# Nanobody replacements against a Pirellulaceae transport-associated protein

The target is a transport-associated protein from Pirellulaceae, possibly just one domain of it. The site is a largely helical surface bordered by loops, and the binder is a 126-residue nanobody. Every structure and binding outcome here is computed, not measured.

Target sequence: MHDVSAFASSVHQALSSSPHFPGRNLQVEGTDGRVVLKGIVGSYFHKQMAQEAVLRVDGVHDVENQLEVDWR

Starting nanobody: QVQLQESGGGLVMTGGSLRLSCAVSGRTFIIEGLAWFRQAPGKEREFVSGMWVDDGTTYSADSVKDRFTISRDKTKNTVYLQMNSLKPEDTAVYYCAADIEEEVDEEGERPDEEYWGQGTQVTVSS

Predicted starting complex, target first:
């Protein structure tokens, strides 16, 4: 957590500041415009919208969406 | 209980336009988000365009963002996909999806419920 890249941190902050992504355990990794999304979301809709929100962040060119849908 | 019904698909020539509709019906619900997905034969389902209902924020896949527009009629619980400048690679079954939030008391949380329509075929000929 303490030694994340500045790029990954900026993407994480963009997601965390959005009212549309509840305080779920979302993790962002990546450098040089490539992002890996990890964590748990409540629906496939949220999984896809998180990916699209990340693609809007300046400097992001590619997203690997590893979010897991947990319907519990 | 909640049902989504797509309509507006069909056969269209390259360069043509179609407008898809998705009506959301059923018992009382709160829609959090609406989206369109598509699936061509032998391929995985892919995101096309989506909308957050509360502020109207929309996203569209790069392959369609200059050609397709998602919109919503707030009074009818209906979402639309305006598809312009259609290409053969847009041929697919188009599905609408709704992320529905049930109200919970302040002590509890519930995951969103996700509903899908049966799909409407769009075929773009050259």
């Amino acid at each position: 957590m303490h030694d994340v890249s500045a790029f990954a941190s900026s993407v994480h902050q963009a997601l965390s500041s959005s009212p549309h992504f509840p305080g779920r355990n979302l993790q962002v990794e990546g450098t040089d415009g490539r992002v890996v999304l990890k964590g748990i979301v409540g629906s496939y809709f949220h999984k896809q919208m998180a990916q699209e929100a990340v693609l809007r962040v300046d400097g992001v060119h590619d997203v690997e969406n590893q979010l897991e849908v947990d319907w519990r | 209980q909640v049902q989504l019904q797509e309509s507006g698909g069909g056969l269209v020539m390259t360069g043509g336009s179609l407008r898809l509709s998705c009506a959301v019906s059923g018992r009382t619900f709160i829609i959090e988000g609406l989206a369109w997905f598509r699936q061509a034969p032998g391929k995985e389902r892919e995101f096309v365009s989506g909308m957050w209902v509360d502020d109207g924020t929309t996203y569209s896949a790069d392959s369609v963002k200059d050609r397709f527009t998602i919109s919503r009629d707030k009074t009818k619980n209906t979402v639309y996909l305006q598809m312009n400048s259609l290409k053969p690679e847009d041929t697919a079954v188009y599905y609408c999806a709704a992320d529905i939030e049930e109200e919970v008391d302040e002590e509890g949380e519930r995951p969103d419920e996700e509903y899908w329509g049966q799909g409407t075929q769009v075929t773009v000929s050259s």

Numbering runs sequentially along each chain, without an antibody scheme.

In the starting model, binder Trp52 lies against target His20, Phe21, Phe45, His46 and Met49, while binder Tyr59 covers target Met49, Glu52, Ala53 and Arg56. From CDR3, Asp99 and Glu114 hydrogen-bond to the target's Ser43 to His46 stretch. All replacements below are in the binder.

## Round 1: Gly50 to Asp, Trp52 to Tyr, Asp55 to Glu

Set against the starting design, this variant is a weaker predicted binder. Originally, Gly50 grazes target Met49, Trp52 sits among the target's rings, and Asp55 hydrogen-bonds to target His20. The variant has no reliable pose. A charge beside methionine may be costly, but any of the three changes could be responsible.

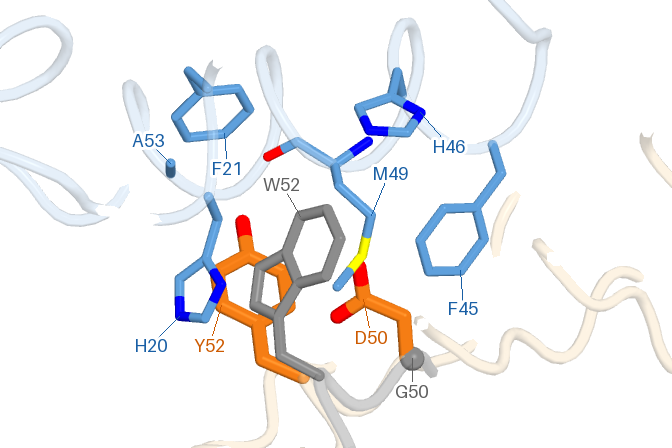
Trp52 to Tyr and Gly50 to Asp, overlaid on the earlier pose near target His20, Phe45 and Met49, with old side chains gray, new ones orange and target residues blue. Each close-up shows one of several predicted models, with close polar atoms joined by dashes; the description keeps to bonds found in a majority of the models.

## Round 2: Gly50 to Ile, Asp54 to Trp, Tyr59 to Trp

These CDR2 replacements leave predicted binding about as is. Ile50 gains packing on target Phe45 and Met49, Trp54 rests on His20, and Trp59 trades Met49 for His20. The pose shifts, however: binder Trp52 loses target Phe21 and Phe45, and binder Glu114 loses its bond to the Tyr44 backbone. Gains and losses seem to cancel, so the starting design remains the current lead.

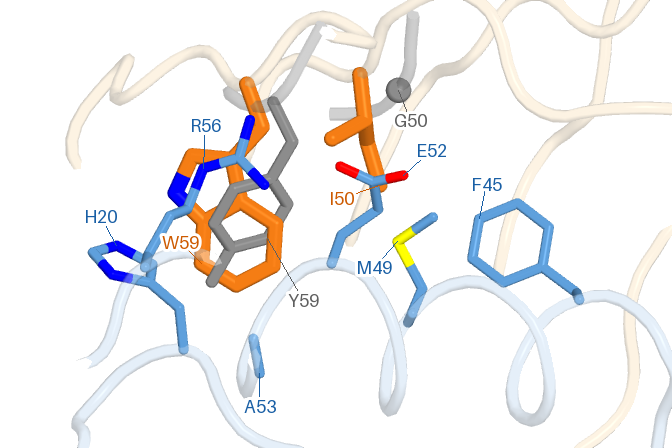
Tyr59 to Trp and Gly50 to Ile, with target His20, Phe45, Met49 and Arg56.

## Round 3: Gly50 to Phe, Asp54 to Ala, Glu114 to Asp

The prediction here is a much worse binder. In the current lead, Gly50 and Asp54 only skim the target, whereas Glu114 hydrogen-bonds to the backbone of target Tyr44 and Phe45. No dependable pose emerges. The shorter Asp may fall short of that backbone, or Phe50 may crowd the interface.

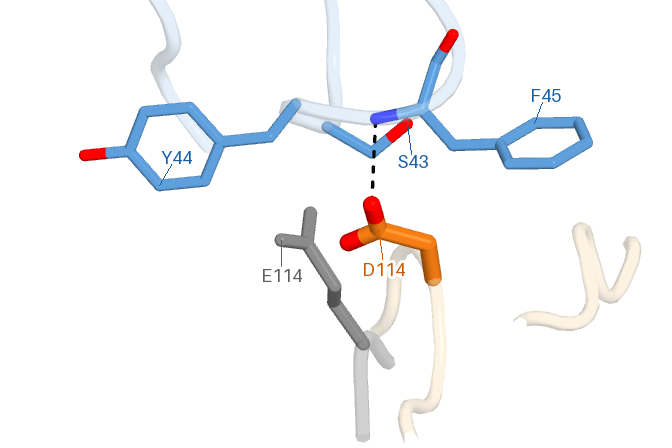
Glu114 to Asp beside target Ser43, Tyr44 and Phe45.

## Round 4: Leu34 to Tyr, Gly50 to Leu, Asp54 to Arg

Once these replacements are made, the nanobody is expected to grip more loosely than the current lead. The original residues lightly touch target Phe45, Met49 and His20, respectively. All three grow, but with the variant's placement uncertain, the contacts cannot explain the loss.

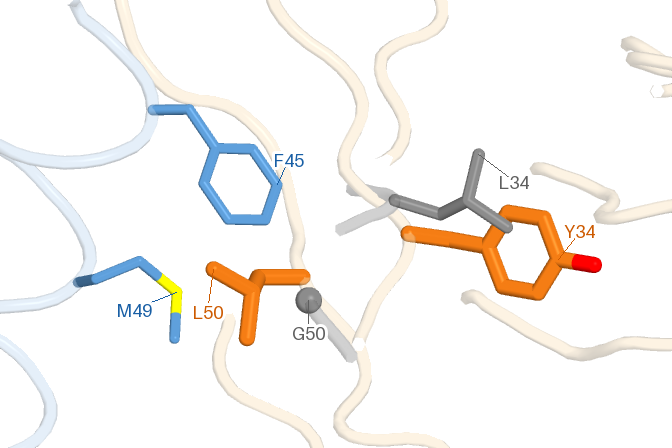
Gly50 to Leu and Leu34 to Tyr near target Phe45 and Met49.

## Round 5: Met51 to Tyr, Asp54 to Gln, Tyr59 to Val

This variant's affinity is estimated to be lower than the current lead's, and it finds no convincing pose. Met51 and Asp54 had marginal contacts, while Tyr59 spanned the target helix from Met49 to Arg56. Valine probably cannot cover that surface, though its effect is not isolated.

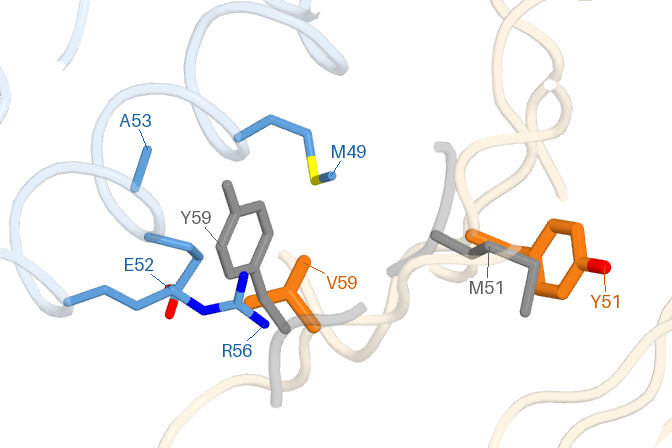
Tyr59 to Val and Met51 to Tyr, with target Met49, Glu52, Ala53 and Arg56.

## Round 6: Trp52 to Phe, Glu106 to Asp

This pair is expected to strengthen the complex and becomes the current lead. Phe52 keeps tryptophan's partners, target His20, Phe21, Phe45, His46 and Met49. CDR3 position 106 has no lasting contact either way. The smaller ring may fit more comfortably, but the contacts do not establish that, and the credit belongs to the pair. Binder Asp62 also comes near target Glu52, a potentially repulsive pairing.

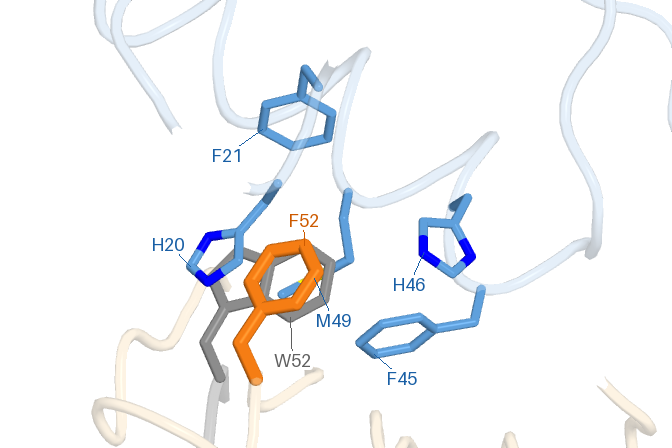
Trp52 to Phe among target His20, Phe21, Phe45, His46 and Met49.

## Round 7: Asp55 to Ile

Compared with the current lead, the Ile55 variant is a weaker predicted binder. Asp55 now only brushes target His20, and isoleucine makes no stable contact. Binder Asp99 also loses its hydrogen bond to target Ser43. A polar residue may suit this edge of CDR2 better.

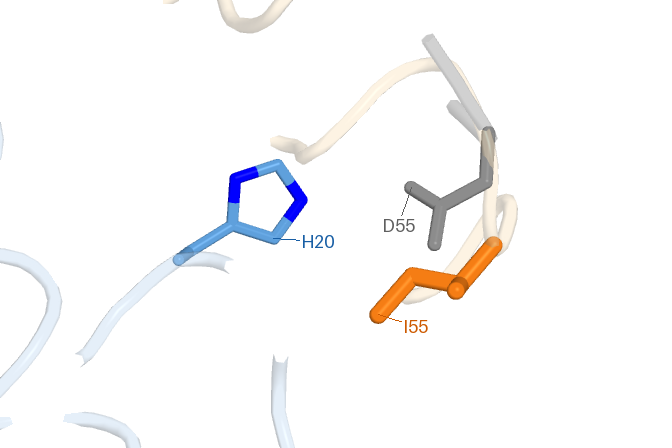
Asp55 to Ile near target His20.

## Round 8: Glu113 to Asp

This CDR3 replacement leaves modelled binding essentially as is, and is not kept. Neither acid holds a contact with the target. Binder Pro111 picks up packing on target Trp71, without evident benefit.

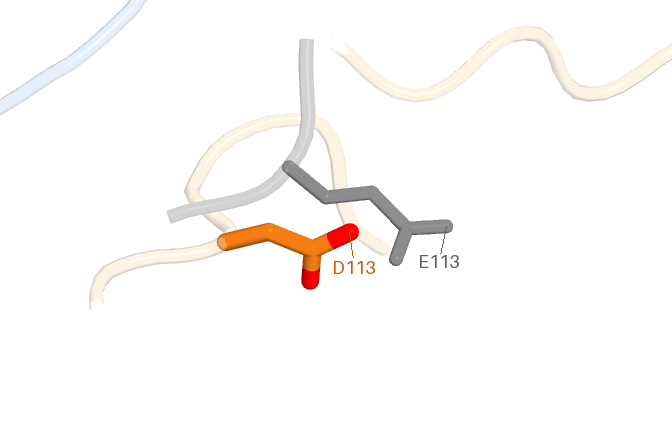
Glu113 to Asp, with no target residue close enough to draw.

## Round 9: Tyr59 to Arg

Arg59 gives a far worse binder by prediction. Tyrosine lay across target Met49, Glu52, Ala53 and Arg56, and arginine yields no trustworthy pose. Although it could in principle pair with Glu52, it removes the ring and brings positive charge toward Arg56. This patch appears to want a broad aromatic face.

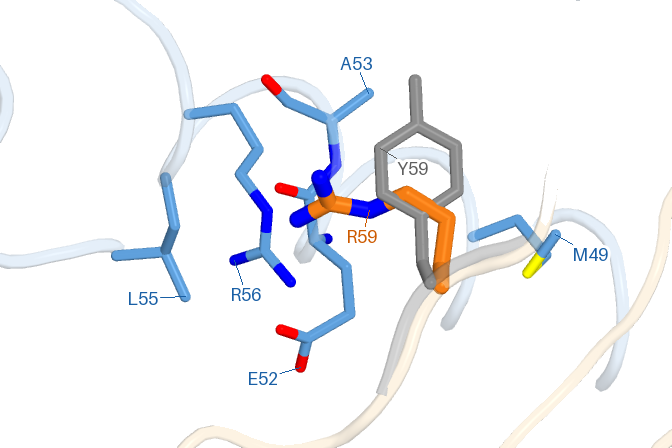
Tyr59 to Arg, overlaid on the earlier pose near target Met49, Glu52, Ala53 and Arg56.

## Round 10: Thr58 to Asp

With Asp58, the nanobody should grip about as tightly as the current lead, according to the model. Threonine had no persistent contact, while aspartate forms a backbone hydrogen bond with target Arg56. That bond brings no clear gain, and Thr58 stays.

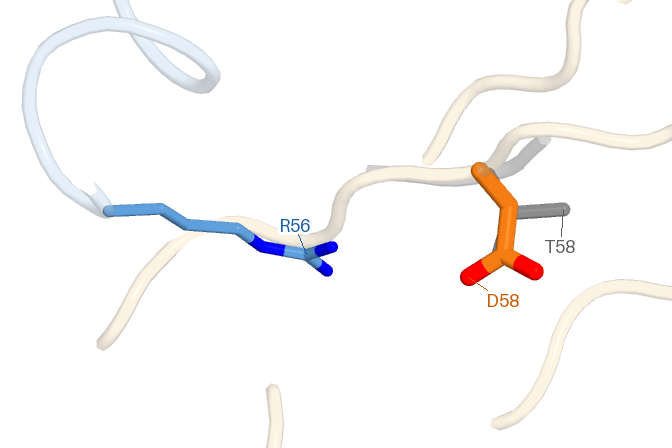
Thr58 to Asp beside target Arg56.

## Round 11: Ala35 to Tyr, Glu114 to Trp

Estimated affinity falls far below the current lead's, and no credible pose remains. Ala35 in CDR1 sat against target Phe45, where tyrosine may not fit. Tryptophan also lacks the carboxylate with which Glu114 can accept hydrogen bonds from the target backbone. Either could explain the drop.

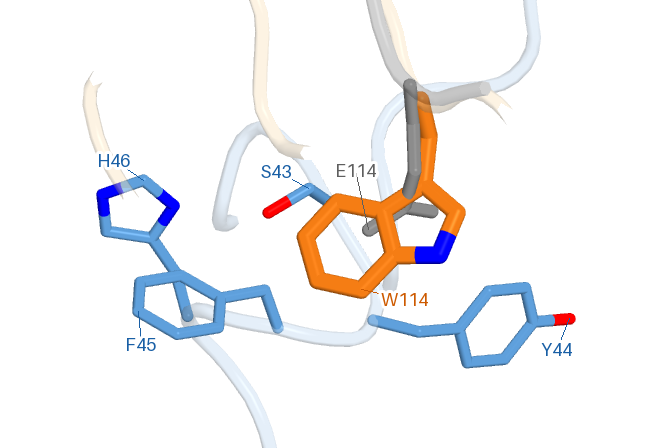
Glu114 to Trp, overlaid on the earlier pose near target Ser43, Tyr44, Phe45 and His46.

## Round 12: Asp99 to Val

Val99 is expected to strengthen the complex and joins the current lead. Aspartate hydrogen-bonded to target Ser43 and His46 while touching Phe45. Valine keeps only the Phe45 packing, and binder Glu32 takes over bonding to His46. Burying a carboxylate beside an aromatic ring plausibly cost more than its hydrogen bonds repaid.

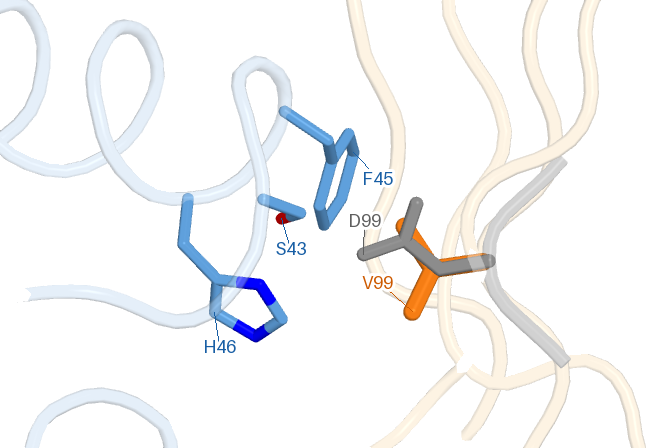
Asp99 to Val with target Ser43, Phe45 and His46.

## Round 13: Glu32 to Thr, Glu114 to Phe

Next to the current lead, this variant is predicted to bind more weakly. Thr32 loses the hydrogen bond to target His46. Phe114 packs against target Tyr44 and Phe45 but gives up the bonds to their backbone. Ring packing apparently cannot make up for the combined polar losses.

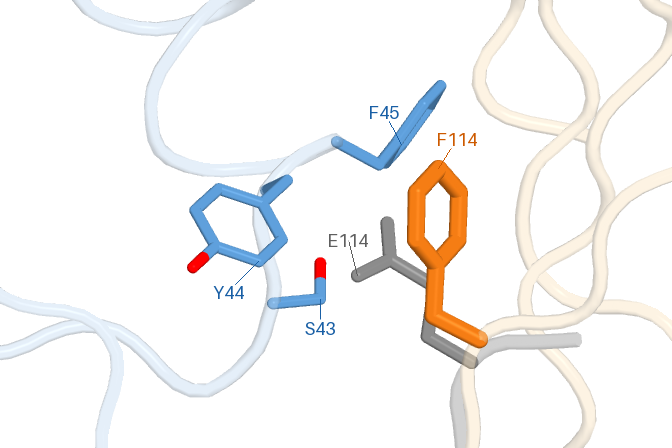
Glu114 to Phe against target Ser43, Tyr44 and Phe45.

## Round 14: Asp54 to Glu, Glu109 to Ser, Glu113 to Asp

These CDR2 and CDR3 replacements leave computed binding roughly unchanged and are not adopted. Asp54 hydrogen-bonds to target His20 in the current lead. Glu54 does not, but binder Thr57 comes to rest on that histidine, perhaps compensating. Positions 109 and 113 form no sustained contacts before or after.

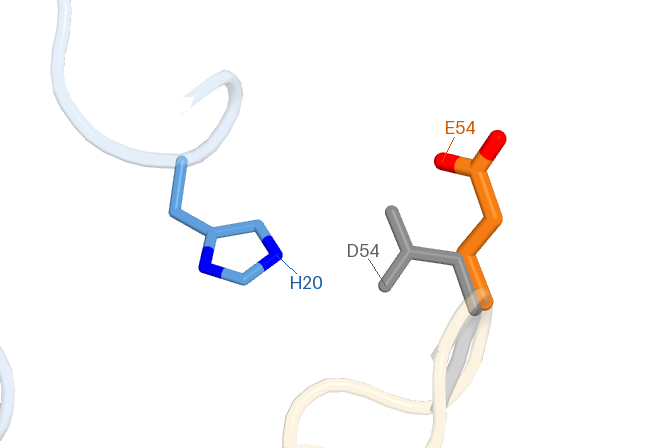
Asp54 to Glu near target His20.

## Round 15: Thr58 to Asp

Tried with Val99 in place, Asp58 again gives no real change in predicted binding. Both threonine and aspartate merely graze target Arg56, so the current lead stands.

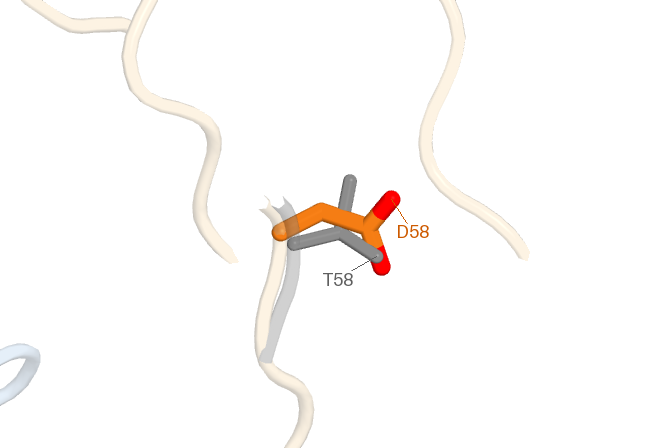
Thr58 to Asp, with no target residue near enough to show.

## Round 16: Gly50 to Val, Tyr59 to Gly

After these replacements, the nanobody is expected to grip far more loosely than the current lead. Gly50 skimmed target Phe45 and Met49, and Tyr59 covered the neighboring helix surface. The variant cannot be placed with confidence. Losing the ring is a likely cause, consistent with rounds 5 and 9, though Val50 may contribute.

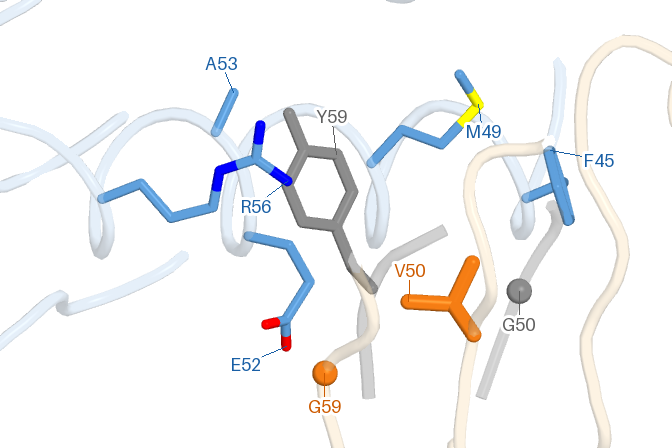
Tyr59 to Gly and Gly50 to Val, with target Phe45, Met49, Glu52 and Arg56.

## Round 17: Asp54 to Glu, Thr58 to Asp, Asp112 to Glu

This variant's estimated affinity is higher than the current lead's, and all three replacements are kept. Position 54 loses its bond to target His20, which binder Thr57 now packs against, and position 58 loses its faint touch on Arg56. In CDR3, Glu112 retains light contact with target His46 and Arg72 and also reaches Arg24. A longer acid near two arginines could help, but these contacts are slight and Glu112 is never tested alone.

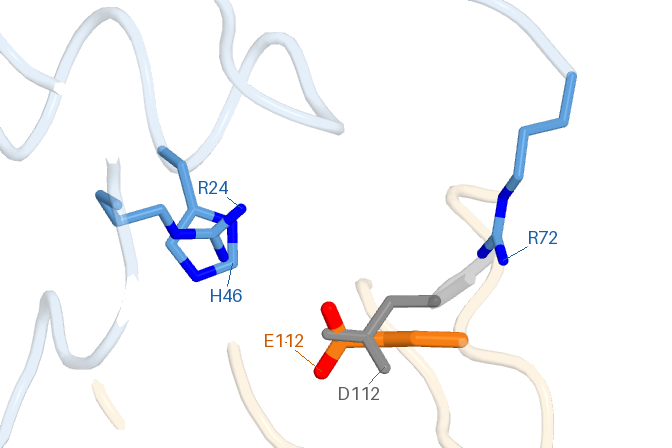
Asp112 to Glu near target Arg24, His46 and Arg72.

## The resulting design

The best design overall carries Trp52 to Phe, Asp54 to Glu, Thr58 to Asp, Asp99 to Val, Glu106 to Asp and Asp112 to Glu. It is predicted to bind far better than the start, with moderate confidence in the modelled interface.

Final nanobody: QVQLQESGGGLVMTGGSLRLSCAVSGRTFIIEGLAWFRQAPGKEREFVSGMFVEDGTDYSADSVKDRFTISRDKTKNTVYLQMNSLKPEDTAVYYCAAVIEEEVDDEGERPEEEYWGQGTQVTVSS

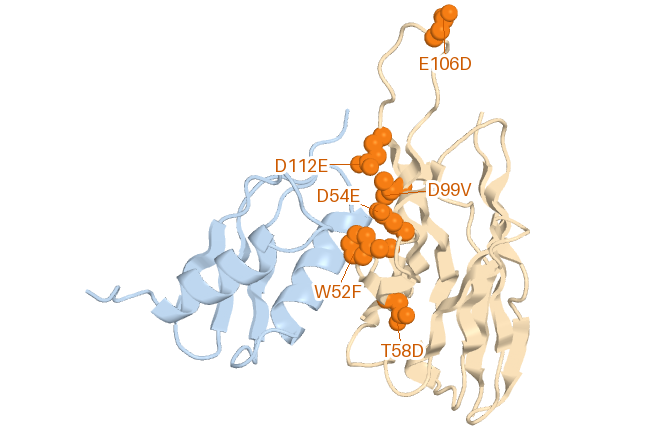
The whole final complex, with the target pale blue, the binder pale orange and side chains that differ from the start as orange spheres.

## What this target wants from a binder

The predictions favor nonpolar cover for target Phe45 and Met49. That means an aromatic at binder position 52, an uncharged Val rather than Asp at 99, and probably a small residue at 35. Position 59 wants a broad ring along the helix: Tyr, or possibly Trp. Framework Phe37, Phe47 and Trp116, never varied, complete the packing from target Tyr44 to Glu52.

Around that core, the models favor acidic hydrogen-bond partners: binder Glu114 for the backbone of target Tyr44 and Phe45, Glu32 for His46, and Asp55 for His20. Every variant replacing one of these fares worse, although only Asp55 is tested alone.

The predictions argue against small or positively charged residues at 59 and against Ile at 55. Enlarging Gly50 looks risky too: only the combination containing Ile breaks even, and it shifts the pose.